The binder covered a patch on thiamine diphosphokinase from the Terrabacteria group that ran from a helix end and its adjoining loop, rich in tyrosines and acidic residues, past an arginine to a lysine-bearing loop and strand. All complex structures were predicted, and each effect on binding was computed from them rather than measured.

Target sequence: MFDKIKIVIGPNDYHFHRLYFEEVNEFIIGVDSGLEYLLDFHKDIDLAVGDFDSINPDTYNKIKGKCKKIIHLEKRKNKTDLAYALEYVYENYDYKQIEVYGGISGRIDHFIANLNLMKKYRFSLKDDYHYMFILNKGKHHIDNFKKYISFFAIEDVYDLQLKGFKYSLDNYYLSTSDSLSVSNEGSGDLSFSKGKLLVIMSEDQRVGDKQ

Starting sequence of the 65-residue minibinder: MSFLDYFSEDDMAQAREIARVHYRKHGGEGIEALAAFLRNYFDQSDASEEDYKILAREVLREVMQ

Modelled complex:
């Protein structure tokens, strides 16, 4: 059983070297252009996933030299490359957590697809400015490491309680149509009795970073 | 009141899907591994691994039928 499956995806619109640190009992997956980050970092790769049809031969040889296993995807597909990687991991490995690097900025339709995948495969998404995940009902402690923390109902949330954050809530009903998700701050405890809660830790884009 | 009473029908459907995947990987063996996976998946902080063995046995038995 792996403690963490780490999936690095493209496009290369985030600073992987600022986000990644080596952990014990991890499994490293590179998807498409995300493999370039892992090669540039000189990281051994447990699994590479992509179609590789138009890849530079020198780059492909580097992947072969760094990678324990390569899955070649068919060019015509009915799901995203991340979805294939998640399904493969779900079907073939036992794990505690999945972390996905990227998949937030850029095309918003890809982000919506990734949000839908989070419901099934239970992974976090992260980039330079965001860290997000979905919680099931129960009691949770949240260590926020960003400026803001926001809460959204993916399924209507009942009896939402927030304690320790800048703003408290007690037995609050948070509907999926609620547009008043609060940019809260700090760390704390939360609980709810029904629903699914999307948690987004975020910070303002730094001046000088390019879009 | 049993530990299973805390799971909705949607939660149980998801647990059965996880058990079907487990059965394809490990057959009817590895109840402790299935329980650990379910515990991590559902993220209920005040439930023990022994509590999740109850869920694991139930859903794996159902999948094997």
């Amino acid at each position: 059983m792996f403690d963490k499956i780490k999936i690095v995806i493209g496009p290369n619109d985030y600073h992987f070297h600022r986000l990644y640190f080596e952990e014990v009992n991890e499994f490293i997956i590179g998807v498409d252009s995300g493999l370039e980050y892992l090669l540039d970092f000189h990281k051994d790769i447990d699994l590479a996933v992509g179609d590789f049809d138009s890849i530079n031969p020198d780059t492909y040889n580097k992947i072969k030299g760094k990678c324990k296993k390569i899955i070649h995807l068919e060019k015509r597909k009915n799901k995203t490359d991340l979805a294939y990687a998640l399904e493969y991991v779900y079907e073939n490995y036992d794990y505690k957590q999945i972390e996905v690097y990227g998949g937030i900025s850029g095309r918003i339709d890809h982000f919506i697809a990734n949000l839908n995948l989070m419901k099934k495969y239970r992974f976090s998404l992260k980039d330079d400015y965001h860290y997000m995940f979905i919680l099931n009902k129960g009691k949770h402690h949240i260590d926020n490491f960003k400026k803001y923390i926001s809460f959204f109902a993916i399924e209507d949330v009942y009896d939402l309680q927030l304690k320790g954050f800048k703003y408290s809530l007690d037995n609050y009903y948070l509907s999926t149509s609620d547009s008043l998700s609060v940019s809260n701050e700090g760390s704390g405890d939360l609980s709810f009795s029904k629903g699914k809660l999307l948690v987004i830790m975020s910070e303002d884009q730094r001046v000088g970073d390019k879009q | 009141m049993s530990f299973l009473d805390y799971f909705s029908e949607d939660d149980m459907a998801q647990a059965r899907e996880i058990a079907r995947v487990h059965y394809r990987k490990h057959g009817g063996e590895g109840i402790e591994a299935l329980a650990a996976f379910l515990r991590n998946y559902f993220d209920q902080s005040d439930a023990s691994e022994e509590d999740y063995k109850i869920l694991a046995r139930e859903v794996l038995r159902e999948v094997m039928q």

In the starting model, binder helix 1 lay against target Y90 to D94, while helix 2 reached target Y95, K96 and R122. The binder loop after helix 2 met the target strand at K139 and H140. Each step made one mutation in the parent sequence, the best design up to that point.

## Step 1: F42D

With F42D, at the end of binder helix 2, the modelled interface deteriorated. The phenylalanine had only grazed target R122 and N136, yet the aspartate variant could not be placed reliably on the target. The ring may have supported the binder's own packing, a role that a short, charged side chain would fill poorly. F42 was retained.

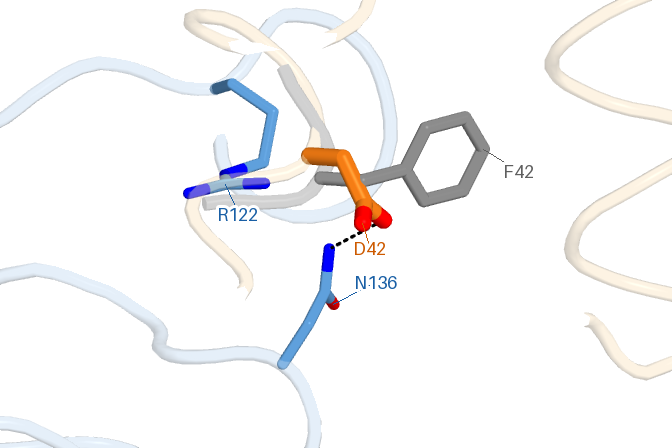
Binder mutation F42D beside target R122 and N136, with the old side chain in gray, the new one in orange and target residues in blue. In every panel, a dashed line is a polar contact in that particular model; a bond that most other predictions lack is treated as absent in the text.

## Step 2: F37K

F37K, in helix 2, improved the modelled interface. The phenylalanine had rested against target Y95. Lysine kept that contact and added hydrogen bonds to the backbone of target Y90 and Y93, probably because its amine suited the carbonyls exposed at the helix end. Binder A33, A36 and N40 gained interactions with target D94, M1 and K96, respectively, although binder R24 lost its salt bridge to target E91 and binder Y41 lost some contacts. This variant became the parent sequence.

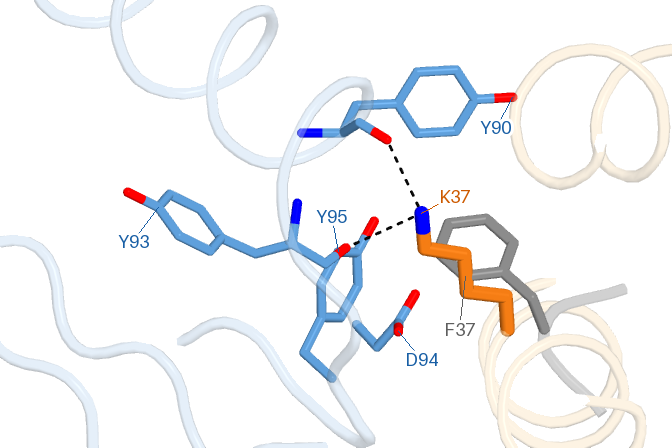
Binder mutation F37K with target Y90, Y93, D94 and Y95.

## Step 3: I18V

The modelled interface deteriorated when I18V shortened a side chain in helix 1. Both residues made only marginal contact with target Y90, but distant interactions were lost, including the hydrogen bond from binder D43 to target H140. The missing methyl group may have altered how the binder's helices sat together. The mutation was dropped.

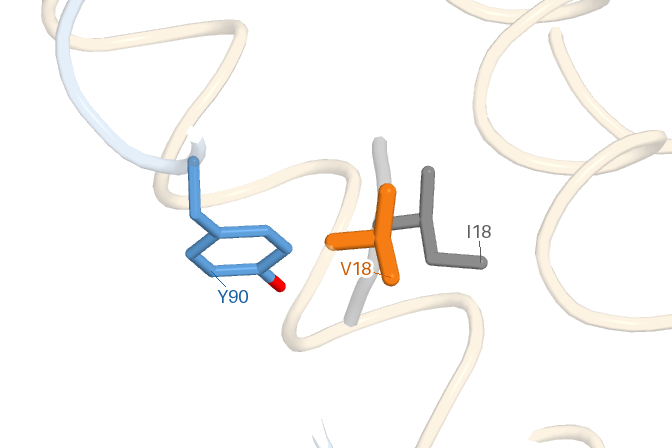
Binder mutation I18V near target Y90.

## Step 4: N40E

N40E, in helix 2, made the modelled interface deteriorate sharply. The asparagine had hydrogen-bonded to the backbone of target K96 and lain against target R122, which also bonded to its main chain. The glutamate variant had no dependable placement, despite these basic neighbours. Its extra length and lack of a side-chain hydrogen-bond donor may have outweighed any charge attraction, and N40 stayed.

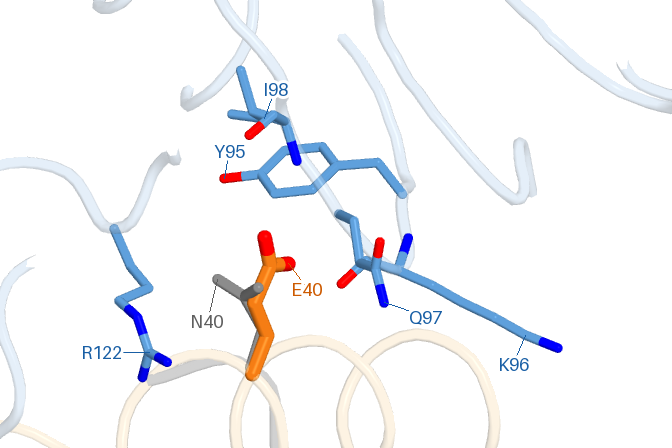
Binder mutation N40E, overlaid on the parent's pose, with target Y95 to I98 and R122.

## Step 5: A33R

After A33R, earlier in helix 2, the modelled interface deteriorated severely. The alanine had sat against target D94. Arginine could in principle pair with that aspartate, but the prediction gave no trustworthy arrangement of the complex, suggesting too little room for a long side chain. Alanine was kept.

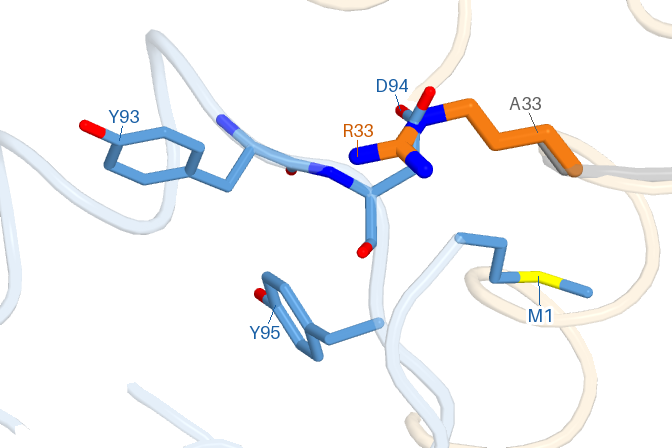
Binder mutation A33R, overlaid on the parent's pose, with target M1, Y93, D94 and Y95.

## Step 6: K25R

The modelled interface improved with K25R in helix 1. Arginine preserved the lysine's salt bridge to target D94 and its contact with target N92, while adding a hydrogen bond to the N92 backbone and packing against target Y93. Its broad guanidinium group, with several donors, probably let it serve the carboxylate and the backbone together. The mutation joined F37K in the parent sequence.

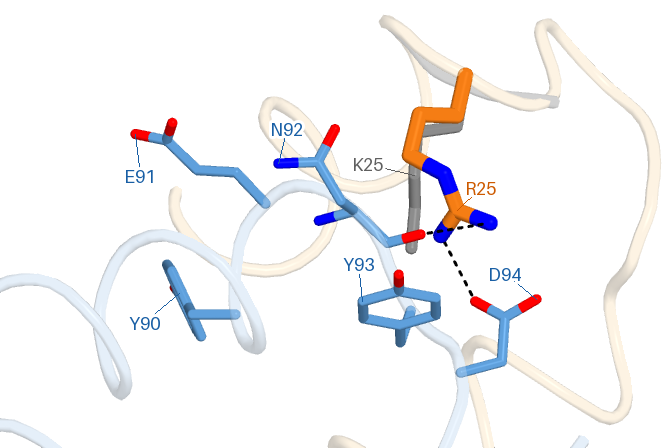
Binder mutation K25R with target Y90 to D94.

## Step 7: Q44K

Q44K, in the loop after helix 2, left the modelled interface essentially unchanged. The glutamine had hydrogen-bonded to the backbone of target K137 and K139 and touched G138, whereas lysine found no lasting partner. Binder Y41 and S45 also lost contacts. These losses did not explain the neutral result, and the parent sequence kept Q44.

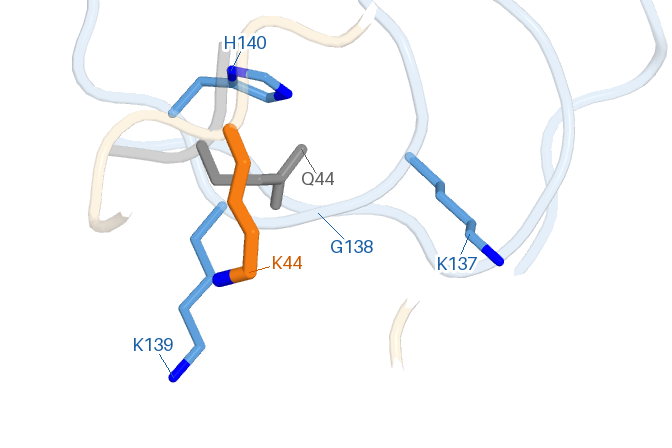
Binder mutation Q44K with target K137 to H140.

## Step 8: A36I

A36I, in helix 2, caused the modelled interface to deteriorate greatly. Isoleucine kept the alanine's contact with target M1 and also reached target K96, but binder H26, Y41 and Q44 lost their packing against target D94, N136 and G138, respectively. The added bulk may have shifted the binder across the whole site. The mutation was not kept.

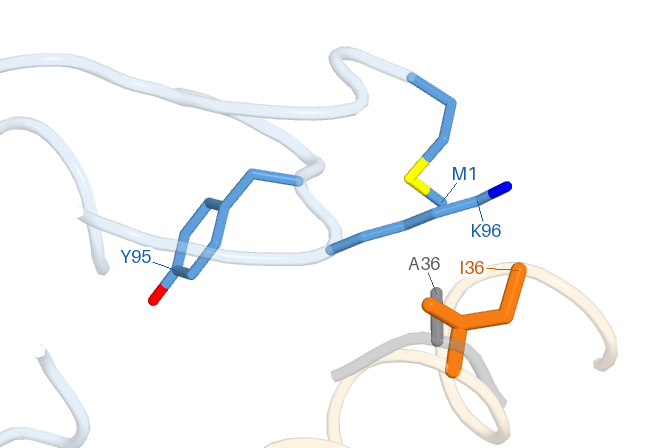
Binder mutation A36I with target M1, Y95 and K96.

## Step 9: N40W

With N40W in helix 2, the modelled interface deteriorated. In this parent the asparagine touched only target K96, whereas tryptophan spread over target Y95 to I98 and R122 and formed hydrogen bonds with R122. Meanwhile, binder Y41 lost its packing with target N136, and binder Q44 lost contacts with target G138 and K139. The large ring seemed to gain local contact at its neighbours' expense, and it was set aside.

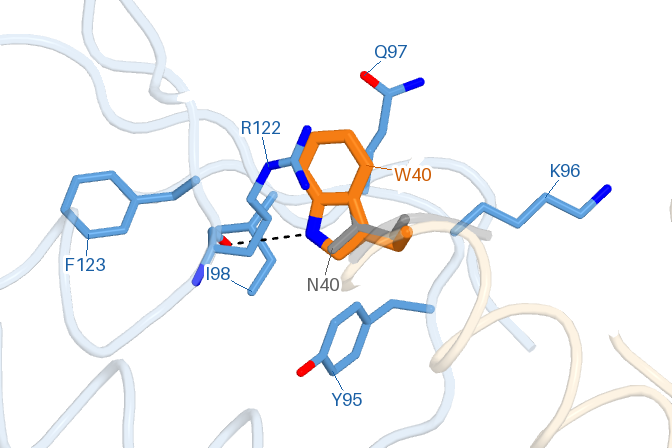
Binder mutation N40W with target Y95 to I98, R122 and F123.

## Step 10: K37F

K37F returned the starting residue to helix 2, and the modelled interface deteriorated steeply. Without the lysine, which had bonded to the backbone of target Y90 and Y93 while lying along Y95, the binder could not be positioned with confidence. As in step 2, a donor at this site appeared more useful than an aromatic ring. K37 remained.

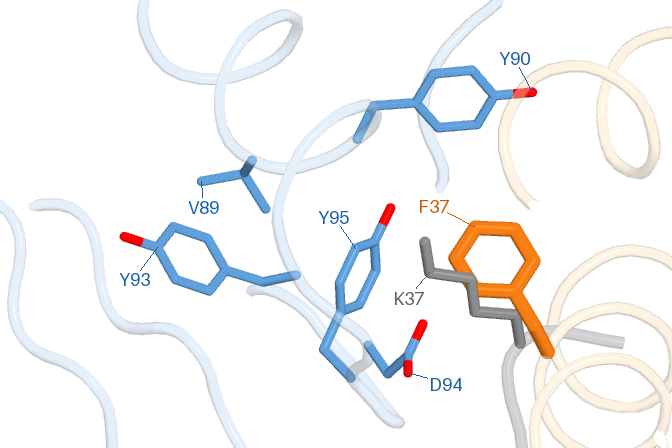
Binder mutation K37F with target V89, Y90, Y93, D94 and Y95.

## Step 11: N40Q

The modelled interface deteriorated sharply when N40Q lengthened the helix 2 amide by one methylene. Glutamine still touched target K96, and it added packing and a hydrogen bond to the backbone at target R122. However, binder Y41 lost its packing with target N136, and binder Q44 its bonds to target K137 and K139. The amide group alone was apparently insufficient without the reach of asparagine, which was retained.

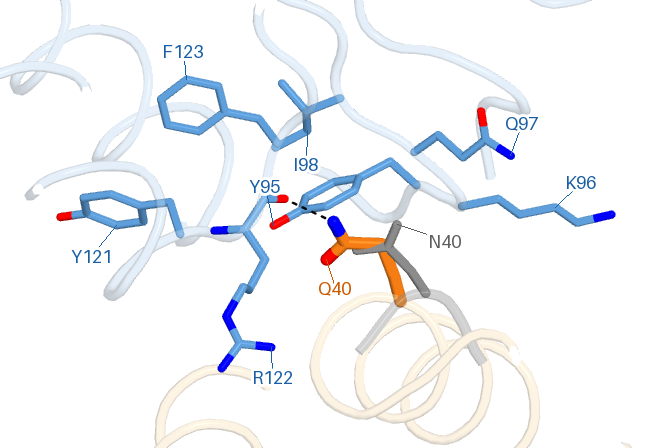
Binder mutation N40Q with target Y95 to I98 and Y121 to F123.

## Step 12: H26N

H26N, in helix 1, made the modelled interface deteriorate. The histidine had both packed against target D94 and hydrogen-bonded to it, while asparagine scarcely reached it. Asparagine can also donate a hydrogen bond, but was probably too short to do so here. The parent sequence kept H26.

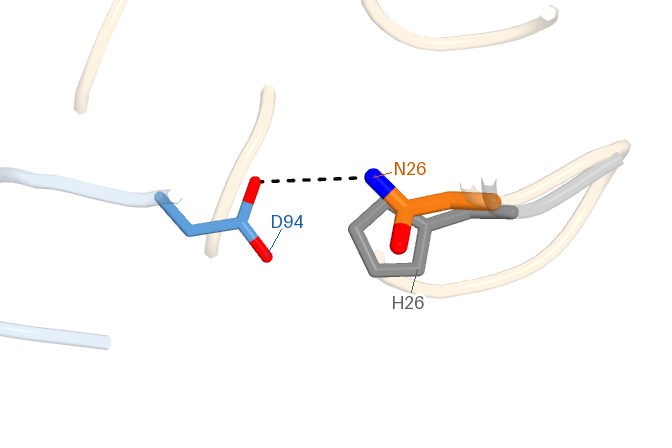
Binder mutation H26N beside target D94.

## Step 13: D43S

With D43S, in the loop after helix 2, the modelled interface improved. Both residues bonded to target H140 through their own backbone, so the local contact did not explain the gain. Elsewhere, the backbone of binder Y6 bonded to target K137 and binder D46 met target K139, while binder Q44 lost its hydrogen bonds. A smaller, neutral residue may have let the loop settle differently. D43S was carried forward.

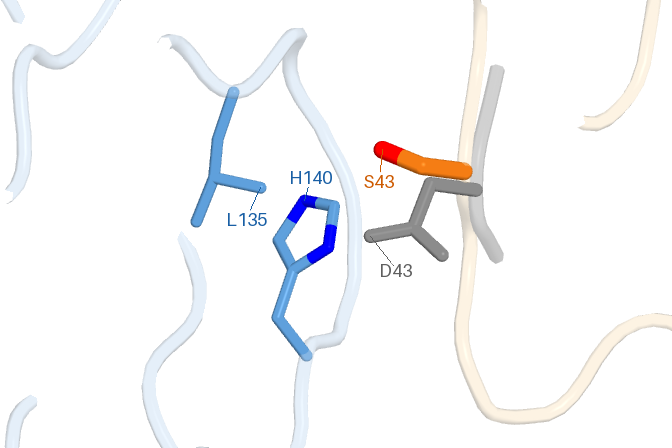
Binder mutation D43S with target L135 and H140.

## Step 14: N40T

N40T placed a branched side chain in helix 2, and the modelled interface deteriorated severely. The asparagine's packing with target K96 and bond to the target R122 backbone gave way to a bond to the K96 backbone. Binder H26 and A36 also lost packing contacts. Together with the other replacements, this suggested a site sensitive to both shape and donor placement. N40 again stayed.

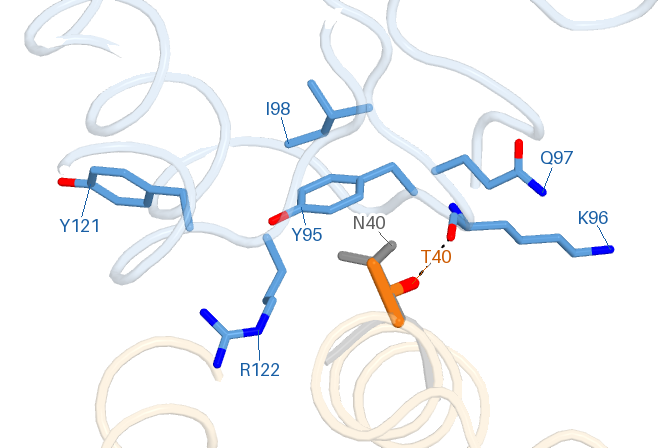
Binder mutation N40T with target Y95 to I98, Y121 and R122.

## Step 15: E17D

The modelled interface held steady after E17D in helix 1. Either acidic residue merely brushed target Y90, and no other contacts changed, so the difference in length seemed unimportant at this peripheral position. The mutation was not adopted.

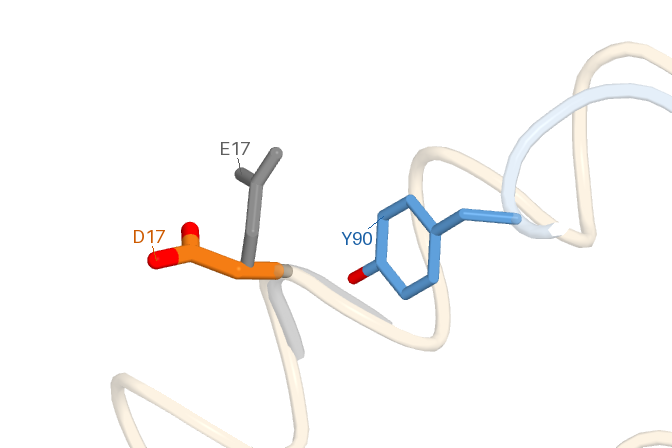
Binder mutation E17D near target Y90.

## Step 16: A36Q

Following A36Q in helix 2, the modelled interface deteriorated. Glutamine touched target M1 and K96, as alanine did in this parent, but added no hydrogen bond, and binder Q44 lost contact with target G138. Both larger residues tried here thus fared worse than alanine, consistent with limited space, which flexible glutamine perhaps accommodated more easily than isoleucine. A36 was retained.

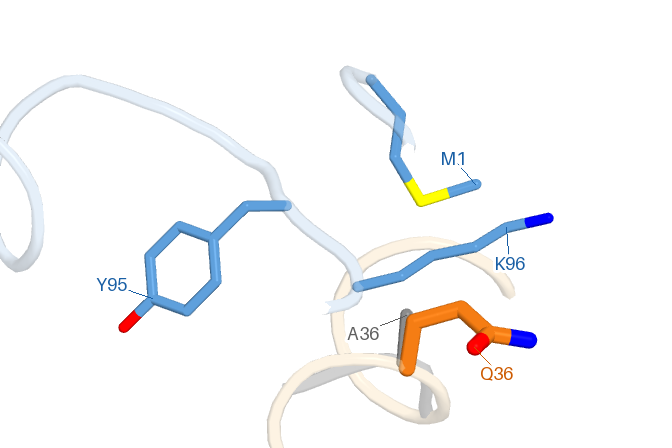
Binder mutation A36Q with target M1, Y95 and K96.

## Step 17: S45T

S45T, in the loop after helix 2, made no appreciable difference to the modelled interface. Threonine preserved the main-chain pairing with target K139, the packing against H140 and the bond to the H141 backbone. The serine's additional bond to the K139 backbone was lost, as was the contact of binder Q44 with target G138, apparently at little cost. The parent sequence kept S45.

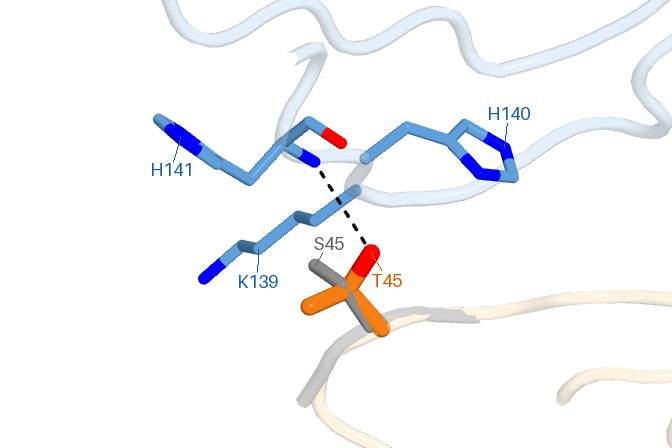
Binder mutation S45T with target K139, H140 and H141.

## Step 18: D46N

When D46N removed a charge from the same loop, the modelled interface stayed about the same. Both residues lay against target K139 without forming a salt bridge, suggesting that the contact did not depend on charge. D46 remained.

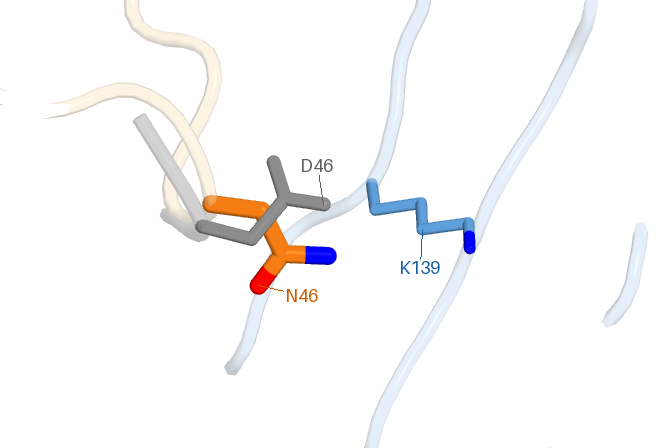
Binder mutation D46N beside target K139.

## The final design and what the target favors

The best design combined F37K+K25R+D43S. Its modelled interface was greatly improved over the start and was predicted with confidence.

Final sequence: MSFLDYFSEDDMAQAREIARVHYRRHGGEGIEALAAKLRNYFSQSDASEEDYKILAREVLREVMQ

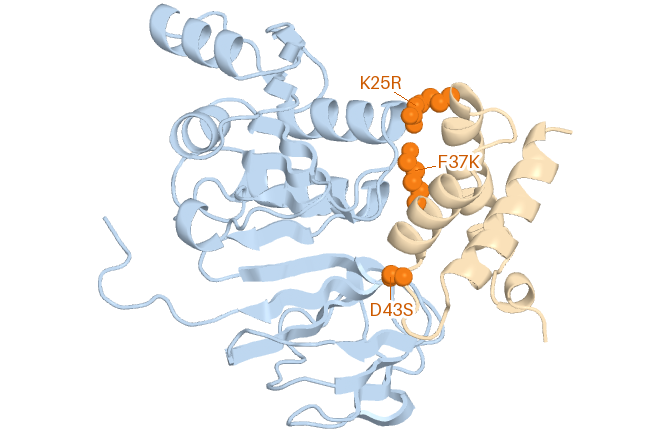
The whole final complex, with the target in pale blue, the binder in pale orange and side chains that differ from the start as orange spheres.

The predictions favored hydrogen-bond donors around the target's helix end and loop, from Y90 to Y95. Lysine at binder position 37 reached the backbone there, while arginine at 25 and histidine at 26 both engaged target D94. Along helix 2, they favored alanine at 33 and 36 and, facing target K96 and R122, asparagine at 40 over every alternative tried. Hydrophobic I18 and F42 were also preferred, possibly for their support of the binder's fold.

Against the target strand from K139 to H141, the models favored a binder loop that made backbone hydrogen bonds, with serine rather than aspartate at 43 and either serine or threonine at 45. Binder positions 17, 44 and 46 tolerated the mutations tested. For predicted binding, the changes to avoid were added bulk at 33 or 36, phenylalanine at 37, shorter side chains at 18 or 26, aspartate at 42 and replacement of N40, even by a residue offering more local contact or a complementary charge.